The starting design was an 89-residue minibinder that sat against a carbohydrate isomerase, using its first helix, the following loop and part of its second helix to cover a patch of strands and loops.

Target sequence: MSLYVIVAVRKESVSGHIAYVRLGQAVRGVPGWISEPMTAAASEVVELIKGGAEVETAISVDGLTVASRAVRVLVDDDGREHLASAPVPSSTQHTLFDLPEF

Starting binder: GKEIELTDEDKIIILKIISAIIKKLGIKLVKHPRISVDDLIEDYKNAVKKKKKKKAKEEFKEFVKLYKKFKKGKASQEDLIEFYKKIKQ

Predicted complex (target, then binder):
Amino acid sequence: MSLYVIVAVRKESVSGHIAYVRLGQAVRGVPGWISEPMTAAASEVVELIKGGAEVETAISVDGLTVASRAVRVLVDDDGREHLASAPVPSSTQHTLFDLPEF
Amino acid sequence: GKEIELTDEDKIIILKIISAIIKKLGIKLVKHPRISVDDLIEDYKNAVKKKKKKKAKEEFKEFVKLYKKFKKGKASQEDLIEFYKKIKQ
């Protein structure tokens, strides 16, 4: 089962929304990347999710990396689609916006 | 039985524990992704078995037992933190 994993983000300077991501692809139970992280526009990730792909953020400590939170599409009042982390009960969350910036 | 879902904070402390033990064993940390903590633990089991440092190997076994208890709700995040502090000394 393959999974897209976001390891870094670039935010729009004014809105703070995600403009670009570093996006890799992995398979559950298989070591390493199927596709090494590459720059993708947020709109490309939106289309992946709408097409049924699983997209998650990464957590890293000392280079050890695991997938963490699901990424979903939110639609604002203007009808624009944006990436966000799925909500969780905890107030101490490592969301998409907390990833390293590039 | 049902296992609890790891929070991001749980994952961070678990990764810190694994990193500390693997460094004690002289195993190079390999920078490649895993989807889950379970997969990450499995990756290192064989490398740990091959090492001769008995104390650090026992720490890894104790961690795996604690991790299993944690996933069953039989241990707390505080137990993970205390374990980390113990092995860091």

Along the binder's first helix, Asp8 and Lys11 met target residues Ala67 to Arg69, Leu15 lay on a hydrophobic strand surface, and Ser19 and Lys23 engaged target Asp62. The binder's loop made backbone hydrogen bonds to target Thr65 and Ala67, while its second helix leaned on target Leu64. All structures and binding effects here were computed, and would need confirming by experiment.

The first mutant, p.Leu40Phe, enlarged a second-helix residue that rested on target Leu64. Predicted affinity stayed about the same, and the starting design remained the current lead. The ring also reached target Thr65 and Val66, but that coverage apparently added little.

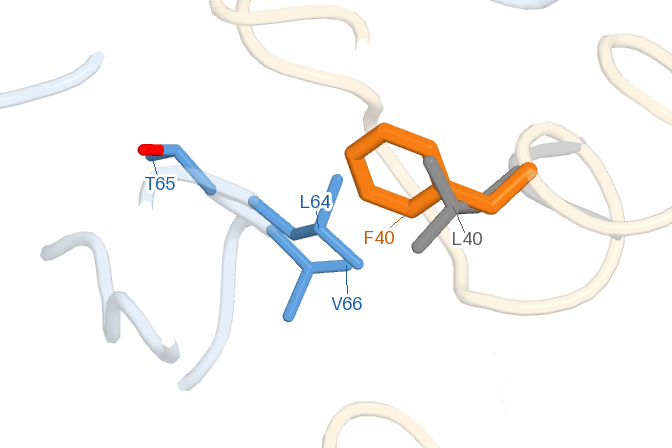
The p.Leu40Phe swap beside target Leu64, Thr65 and Val66, with the old side chain gray, the new one orange and target residues blue. These views use one predicted model apiece and draw its polar contacts as dashes; the discussion ignores those that don't recur across predictions.

In p.Leu15Glu/p.Arg34Glu, acids replaced the helix leucine lying on target Val61, Leu64 and Val66 and the loop arginine contacting target Val30, Pro31, Thr65 and Ala67. Modelled binding dropped sharply. The binder could no longer be placed reliably. Burying a charge at position 15 was a plausible cause, though this pair alone could not separate the swaps.

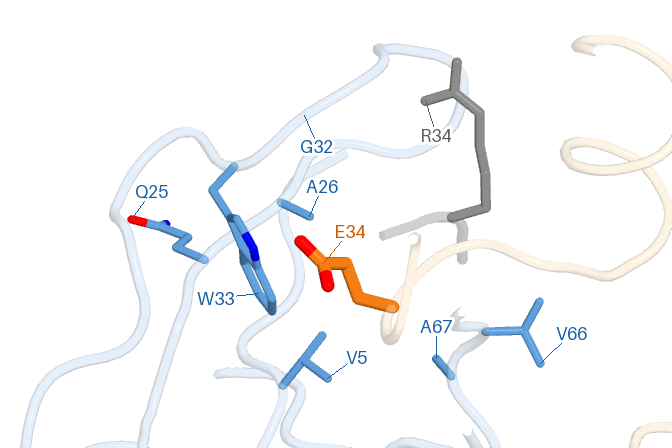
The p.Arg34Glu swap, with the mutant laid onto the earlier design's pose, near target Gly32, Trp33, Val66 and Ala67.

Next, p.Leu15Asn put a neutral polar residue on that same hydrophobic surface. Its computed effect was strongly unfavorable. Again no reliable pose emerged, suggesting that the patch needed a nonpolar partner and that polarity was costly even without charge.

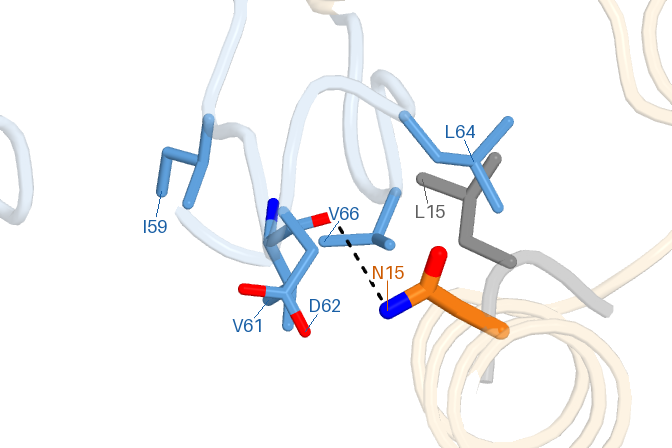
The p.Leu15Asn swap with target Ile59, Val61, Leu64 and Val66.

The mutant p.Ile12Leu/p.Lys16Ile changed the first helix, where Ile12 lay against target His94 and Lys16 grazed target Val61. The pair left predicted binding essentially as it was and was not kept. Ile16 settled onto Val61, while Leu12 lost His94 and only brushed target Ile59 and Val61, perhaps an even trade.

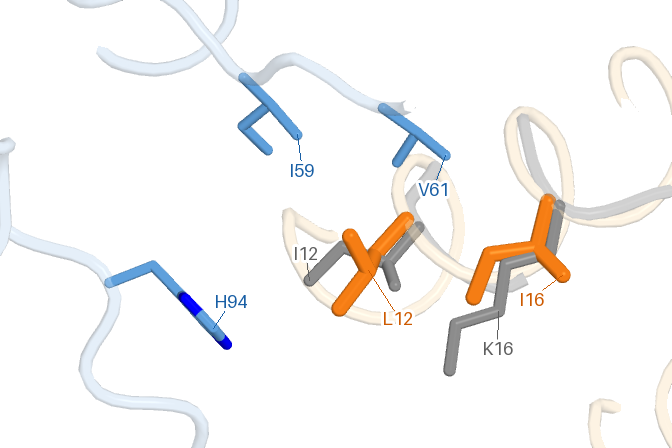
The p.Ile12Leu/p.Lys16Ile swaps near target Ile59, Val61 and His94.

With p.Ile12Val, the residue facing target His94 was shortened. This binder was expected to bind about as strongly as the current lead, which stayed in place. Valine only skimmed target Ile59, Val61 and His94, so close packing here seemed dispensable.

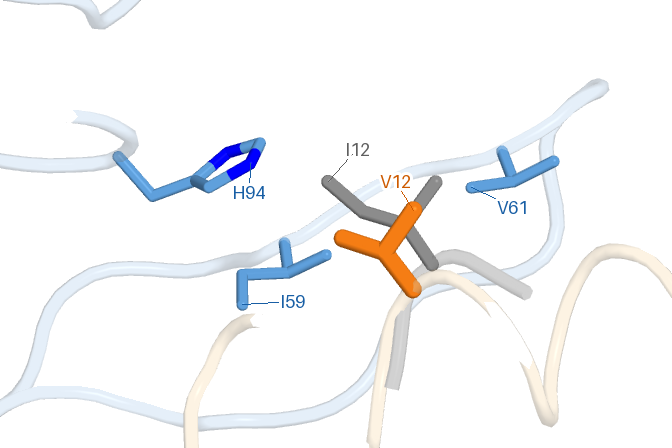
The p.Ile12Val swap near target Ile59, Val61 and His94.

The mutant p.Lys16Leu/p.Ile35Glu altered the lysine near target Val61 and a loop isoleucine resting on target Leu3, Val27 and Arg28. Predicted affinity hardly moved, and neither swap was retained. Leu16 contacted Val61, and Glu35 formed a salt bridge with Arg28. These gains may have offset the reduced loop contacts and the loss of binder Asp8's salt bridge to target Arg69.

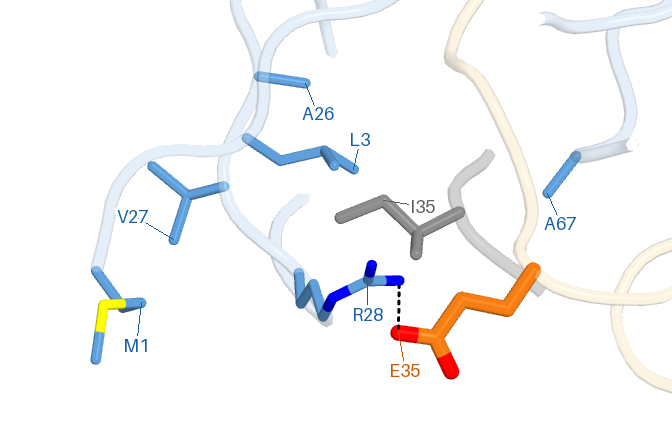
The p.Ile35Glu swap with target Leu3, Val27 and Arg28.

Then p.Arg34Glu came alone, removing the arginine that hydrogen-bonded to the backbone of target Val30 and lay on Pro31. Modelled binding stayed level, leaving the current lead unchanged. Glutamate lost those contacts but kept the backbone pairing with target Thr65 and Ala67. This pointed to p.Leu15Glu as the damaging half of the earlier pair.

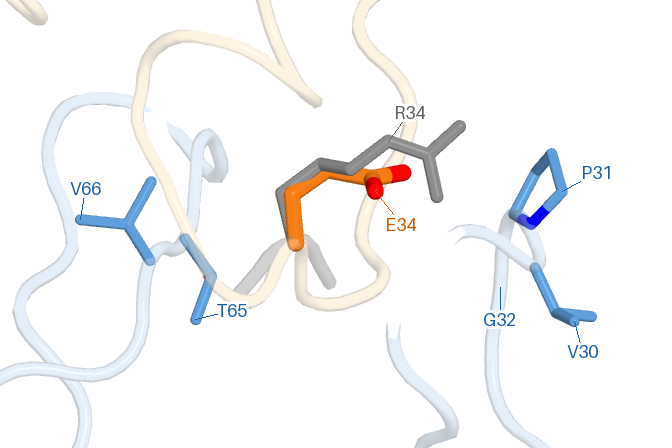
The p.Arg34Glu swap with target Val30, Pro31 and Thr65.

The swap p.His32Pro replaced a loop histidine that touched target Pro31 and Gly32 and hydrogen-bonded to the latter's backbone. Its computed effect was favorable, and this mutant became the current lead. Proline itself made only glancing contacts, but binder Pro33 gained a backbone hydrogen bond with target Gly32 and binder Leu29 reached target Gly63, although Lys23 lost its salt bridge to target Asp62. Proline restricts the backbone, so it may have held the loop in a shape suited to pairing.

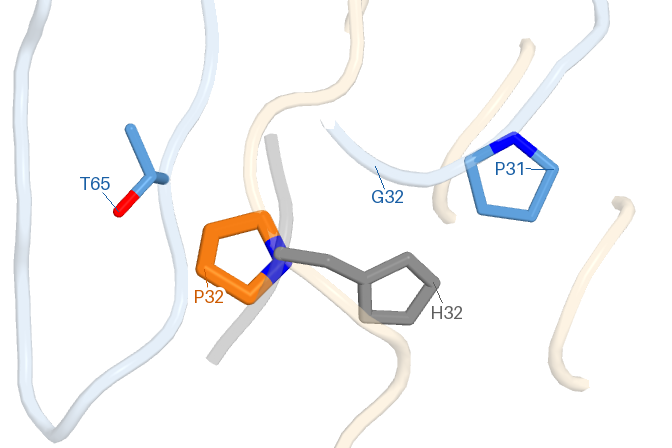
The p.His32Pro swap beside target Pro31, Gly32 and Thr65.

On that background, p.Asp8Asn neutralized a first-helix residue that touched target Ile59 and His94, hydrogen-bonded to Ser68 and formed a salt bridge with Arg69. It greatly weakened predicted binding. Asparagine kept the packing and the hydrogen bond but lost the salt bridge, and some loop hydrogen bonds also disappeared. Since the side chains are nearly the same shape, the charge was probably what mattered.

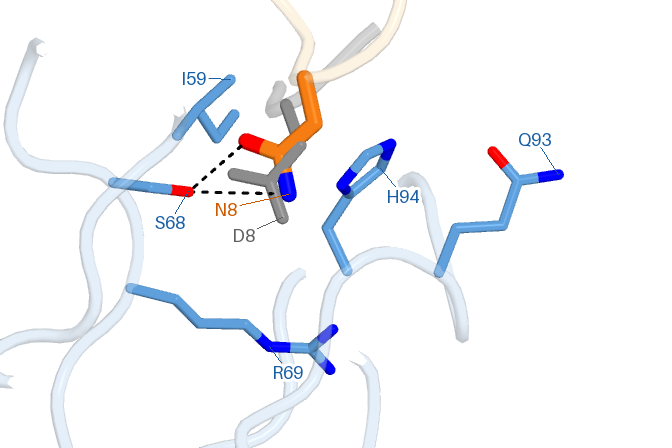
The p.Asp8Asn swap among target Ile59, Ser68, Arg69 and His94.

The mutant p.Leu15Val put a smaller hydrophobic residue where leucine covered target Val61, Leu64 and Val66. It was expected to bind far less strongly. Valine fell short of Val66, and binder Ile18 came away from target Leu64. Nonpolar character alone seemed insufficient; leucine's reach, and perhaps its greater preference for helices, also counted.

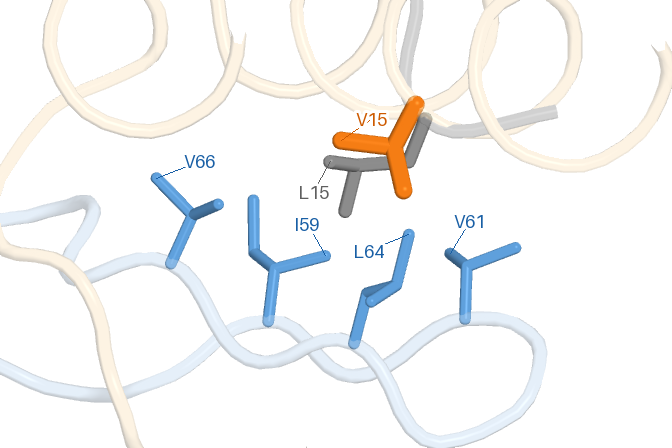
The p.Leu15Val swap against target Val61, Leu64 and Val66.

With p.Arg34Met, an uncharged chain replaced the arginine contacting target Val30 and Pro31. Predicted affinity went down. Methionine kept Pro31 and the backbone pairing but lost the Val30 hydrogen bond, while binder Leu29 left target Gly63 and Leu64. Glutamate had shed that same bond without penalty in the starting design, so its loss alone did not explain the result.

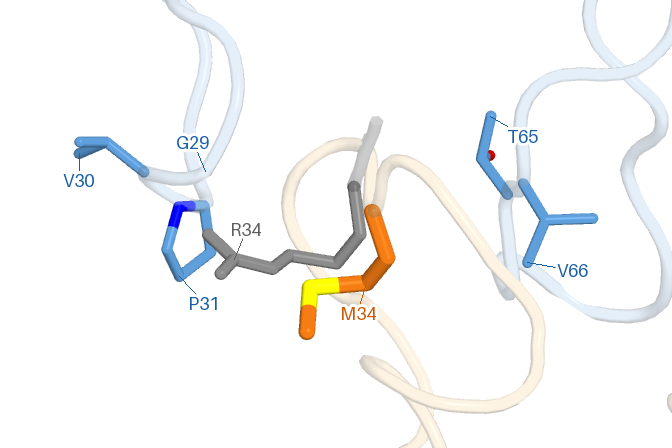
The p.Arg34Met swap with target Val30, Pro31 and Thr65.

Next door, p.Pro33Met changed a loop residue that lay on target Gly32, Trp33 and Thr65. Modelled binding rose, and the swap joined p.His32Pro in the current lead. Methionine preserved those contacts and the backbone bond to Gly32 while extending to target Val5, and binder Pro32 now rested on target Gly63 and Leu64. The longer, flexible side chain probably filled hydrophobic space that proline could not reach.

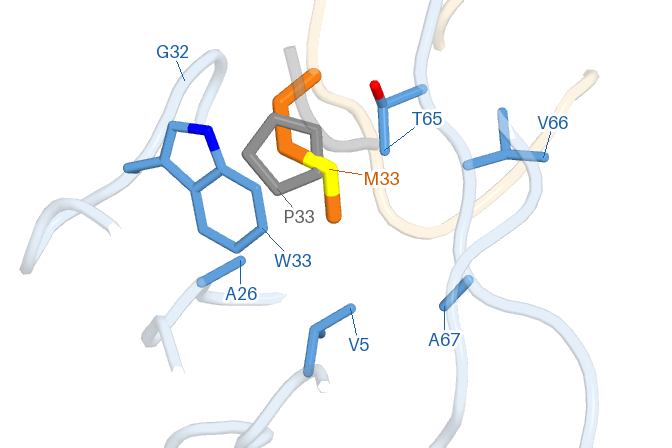
The p.Pro33Met swap among target Val5, Gly32, Trp33 and Thr65.

The swap p.Ile12Glu introduced a charge where isoleucine now touched target Ile59 and His94. Its computed effect was roughly neutral, and it was not carried forward. Glutamate lay against His94 and hydrogen-bonded to it, consistent with a tolerant position at the interface rim.

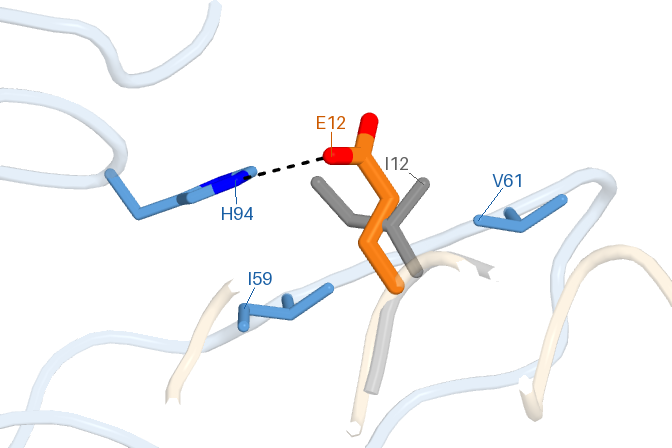
The p.Ile12Glu swap near target Ile59, Val61 and His94.

In p.Arg34Phe, a ring replaced the arginine, which by now bonded to the backbones of target Gly29 and Thr65 and touched Val30 and Pro31. This weakened predicted binding. Phenylalanine turned toward target Val5, Ala26, Trp33 and Ala58, the pose shifted, and the residue's backbone pairing with Thr65 was lost. The ring may have competed for the space that binder Met33 already used.

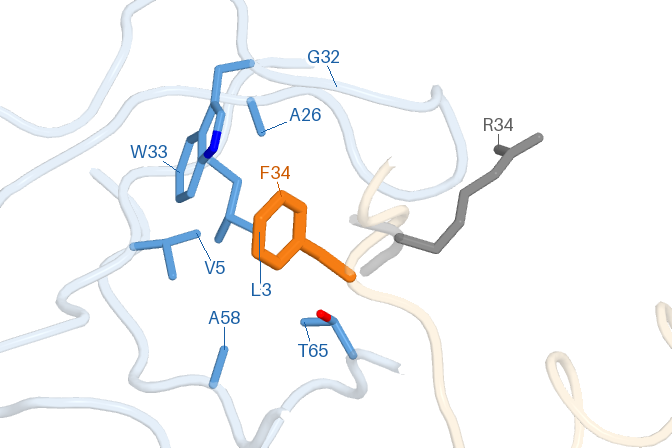
The p.Arg34Phe swap among target Val5, Ala26, Trp33 and Ala58.

The mutant p.Asp8Asn/p.Arg34Phe combined two earlier swaps, removing both the acid paired with target Arg69 and the arginine lying along target Val30 and Pro31. It was expected to bind much less strongly than the current lead. The pose shifted again, with Phe34 in the same hydrophobic site. Asn8 hydrogen-bonded to target Ser68 and the Thr95 backbone, which apparently could not make up for the lost salt bridge and altered fit.

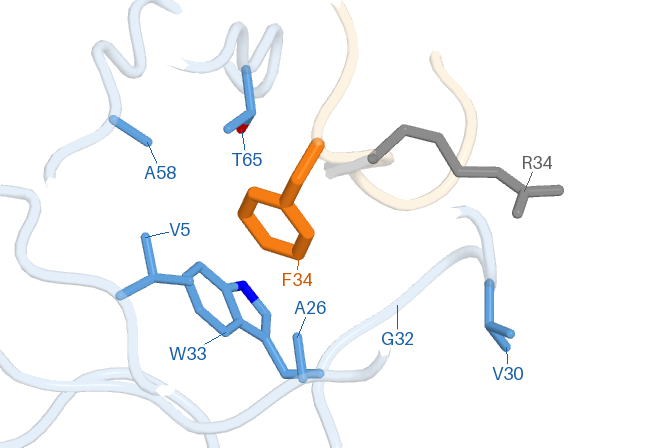
The p.Arg34Phe swap in the double mutant, with target Val5, Trp33, Ala58 and Thr65.

The swap p.Lys11Glu reversed the charge of a first-helix residue that lay on target Ile59 and hydrogen-bonded to the Ala67 backbone. Predicted affinity fell steeply. Glutamate bonded to target Ser68 but lost both original contacts. A carboxylate cannot donate a hydrogen bond to a backbone carbonyl, and it may also have repelled the binder's nearby Asp8.

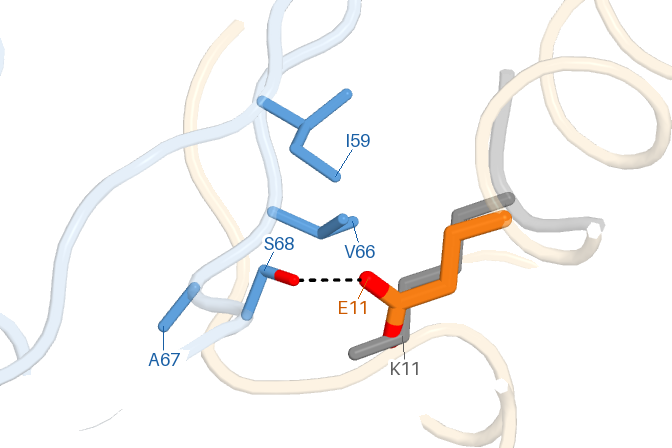
The p.Lys11Glu swap beside target Ile59, Ala67 and Ser68.

Further along that helix, p.Ile18Thr made a residue touching target Leu64 smaller and more polar. Modelled binding held about level, and the current lead stood. Threonine still met Leu64, presumably retaining enough nonpolar surface through its methyl group.

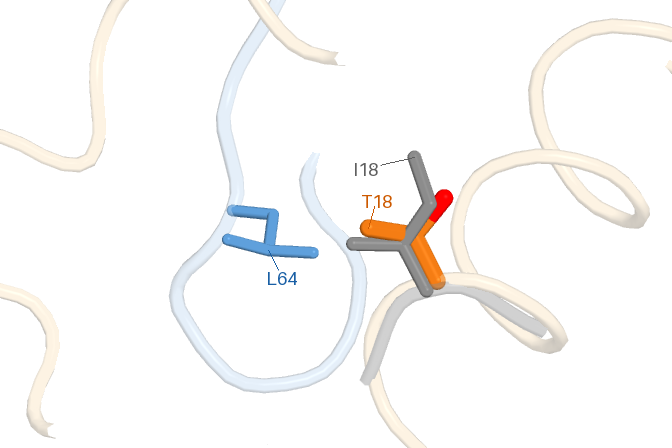
The p.Ile18Thr swap next to target Leu64.

In p.Glu9His/p.Val37Met, the changes fell on a first-helix glutamate that grazed target Thr92 and Gln93 and a second-helix valine resting on target Val66. The computed effect was favorable, and both swaps entered the current lead. His9 only brushed Thr92, and Met37 stayed on Val66. Elsewhere, binder Asp8 gained a hydrogen bond to the target His94 backbone, Lys11 gained one to target Ser68, and Leu40 met target Val66 as Leu15 left it. A subtle resettling of the helices may have helped, but neither swap could be credited separately.

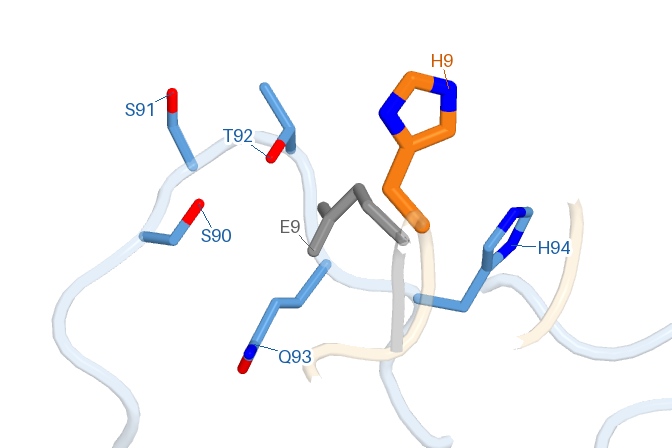
The p.Glu9His swap near target Thr92, Gln93 and His94.

The mutant p.Asp8Leu/p.Ile12Val replaced the aspartate, now against target Arg69 and hydrogen-bonded to Ser68 and the His94 backbone, and trimmed the isoleucine beside His94. The pair weakened predicted binding. Leu8 touched the same three residues without hydrogen bonding, Val12 rested on target Ile59, and binder Lys11 lost its bond to Ser68. Because p.Ile12Val had been neutral in the starting design, losing the aspartate was the likelier cause.

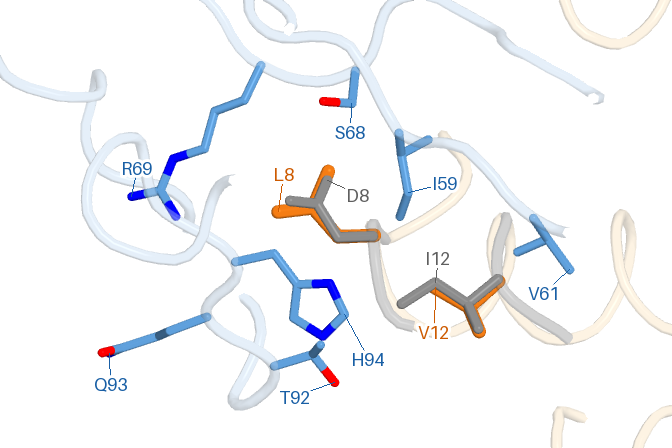
The p.Asp8Leu/p.Ile12Val swaps with target Ile59, Ser68, Arg69 and His94.

The best design overall carried p.Glu9His/p.His32Pro/p.Pro33Met/p.Val37Met. Its interface was modelled with confidence, and its predicted binding was far better than that of the starting design.

Final binder: GKEIELTDHDKIIILKIISAIIKKLGIKLVKPMRISMDDLIEDYKNAVKKKKKKKAKEEFKEFVKLYKKFKKGKASQEDLIEFYKKIKQ

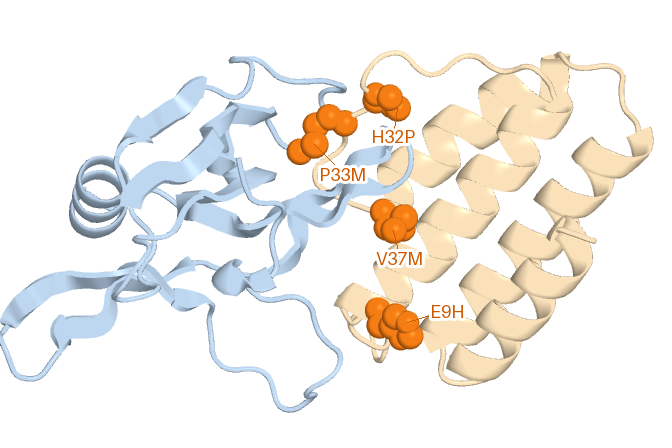
The whole final complex, with the target pale blue, the binder pale orange and side chains that differ from the start as orange spheres.

Against this target, the predictions favored a first helix anchored by aspartate at position 8, near target Ser68 and Arg69, lysine at 11, bonding to the target Ala67 backbone, and leucine at 15, on the hydrophobic surface around target Val61 and Leu64. In the binder's loop they favored backbone pairing with the target, supported by proline at 32, methionine at 33 reaching target Val5 and Trp33, and arginine at 34, although glutamate was tolerated there in the starting loop. Histidine at 9 and methionine at 37 were favored as a pair.

Binder positions 12, 16, 18, 35 and 40 accepted the swaps tried without clear gain, so added contact alone was a poor guide. The predictions argued against removing the charge at 8, reversing it at 11, putting a polar or shorter residue at 15, or placing a hydrophobic side chain at 34 in the remodelled loop.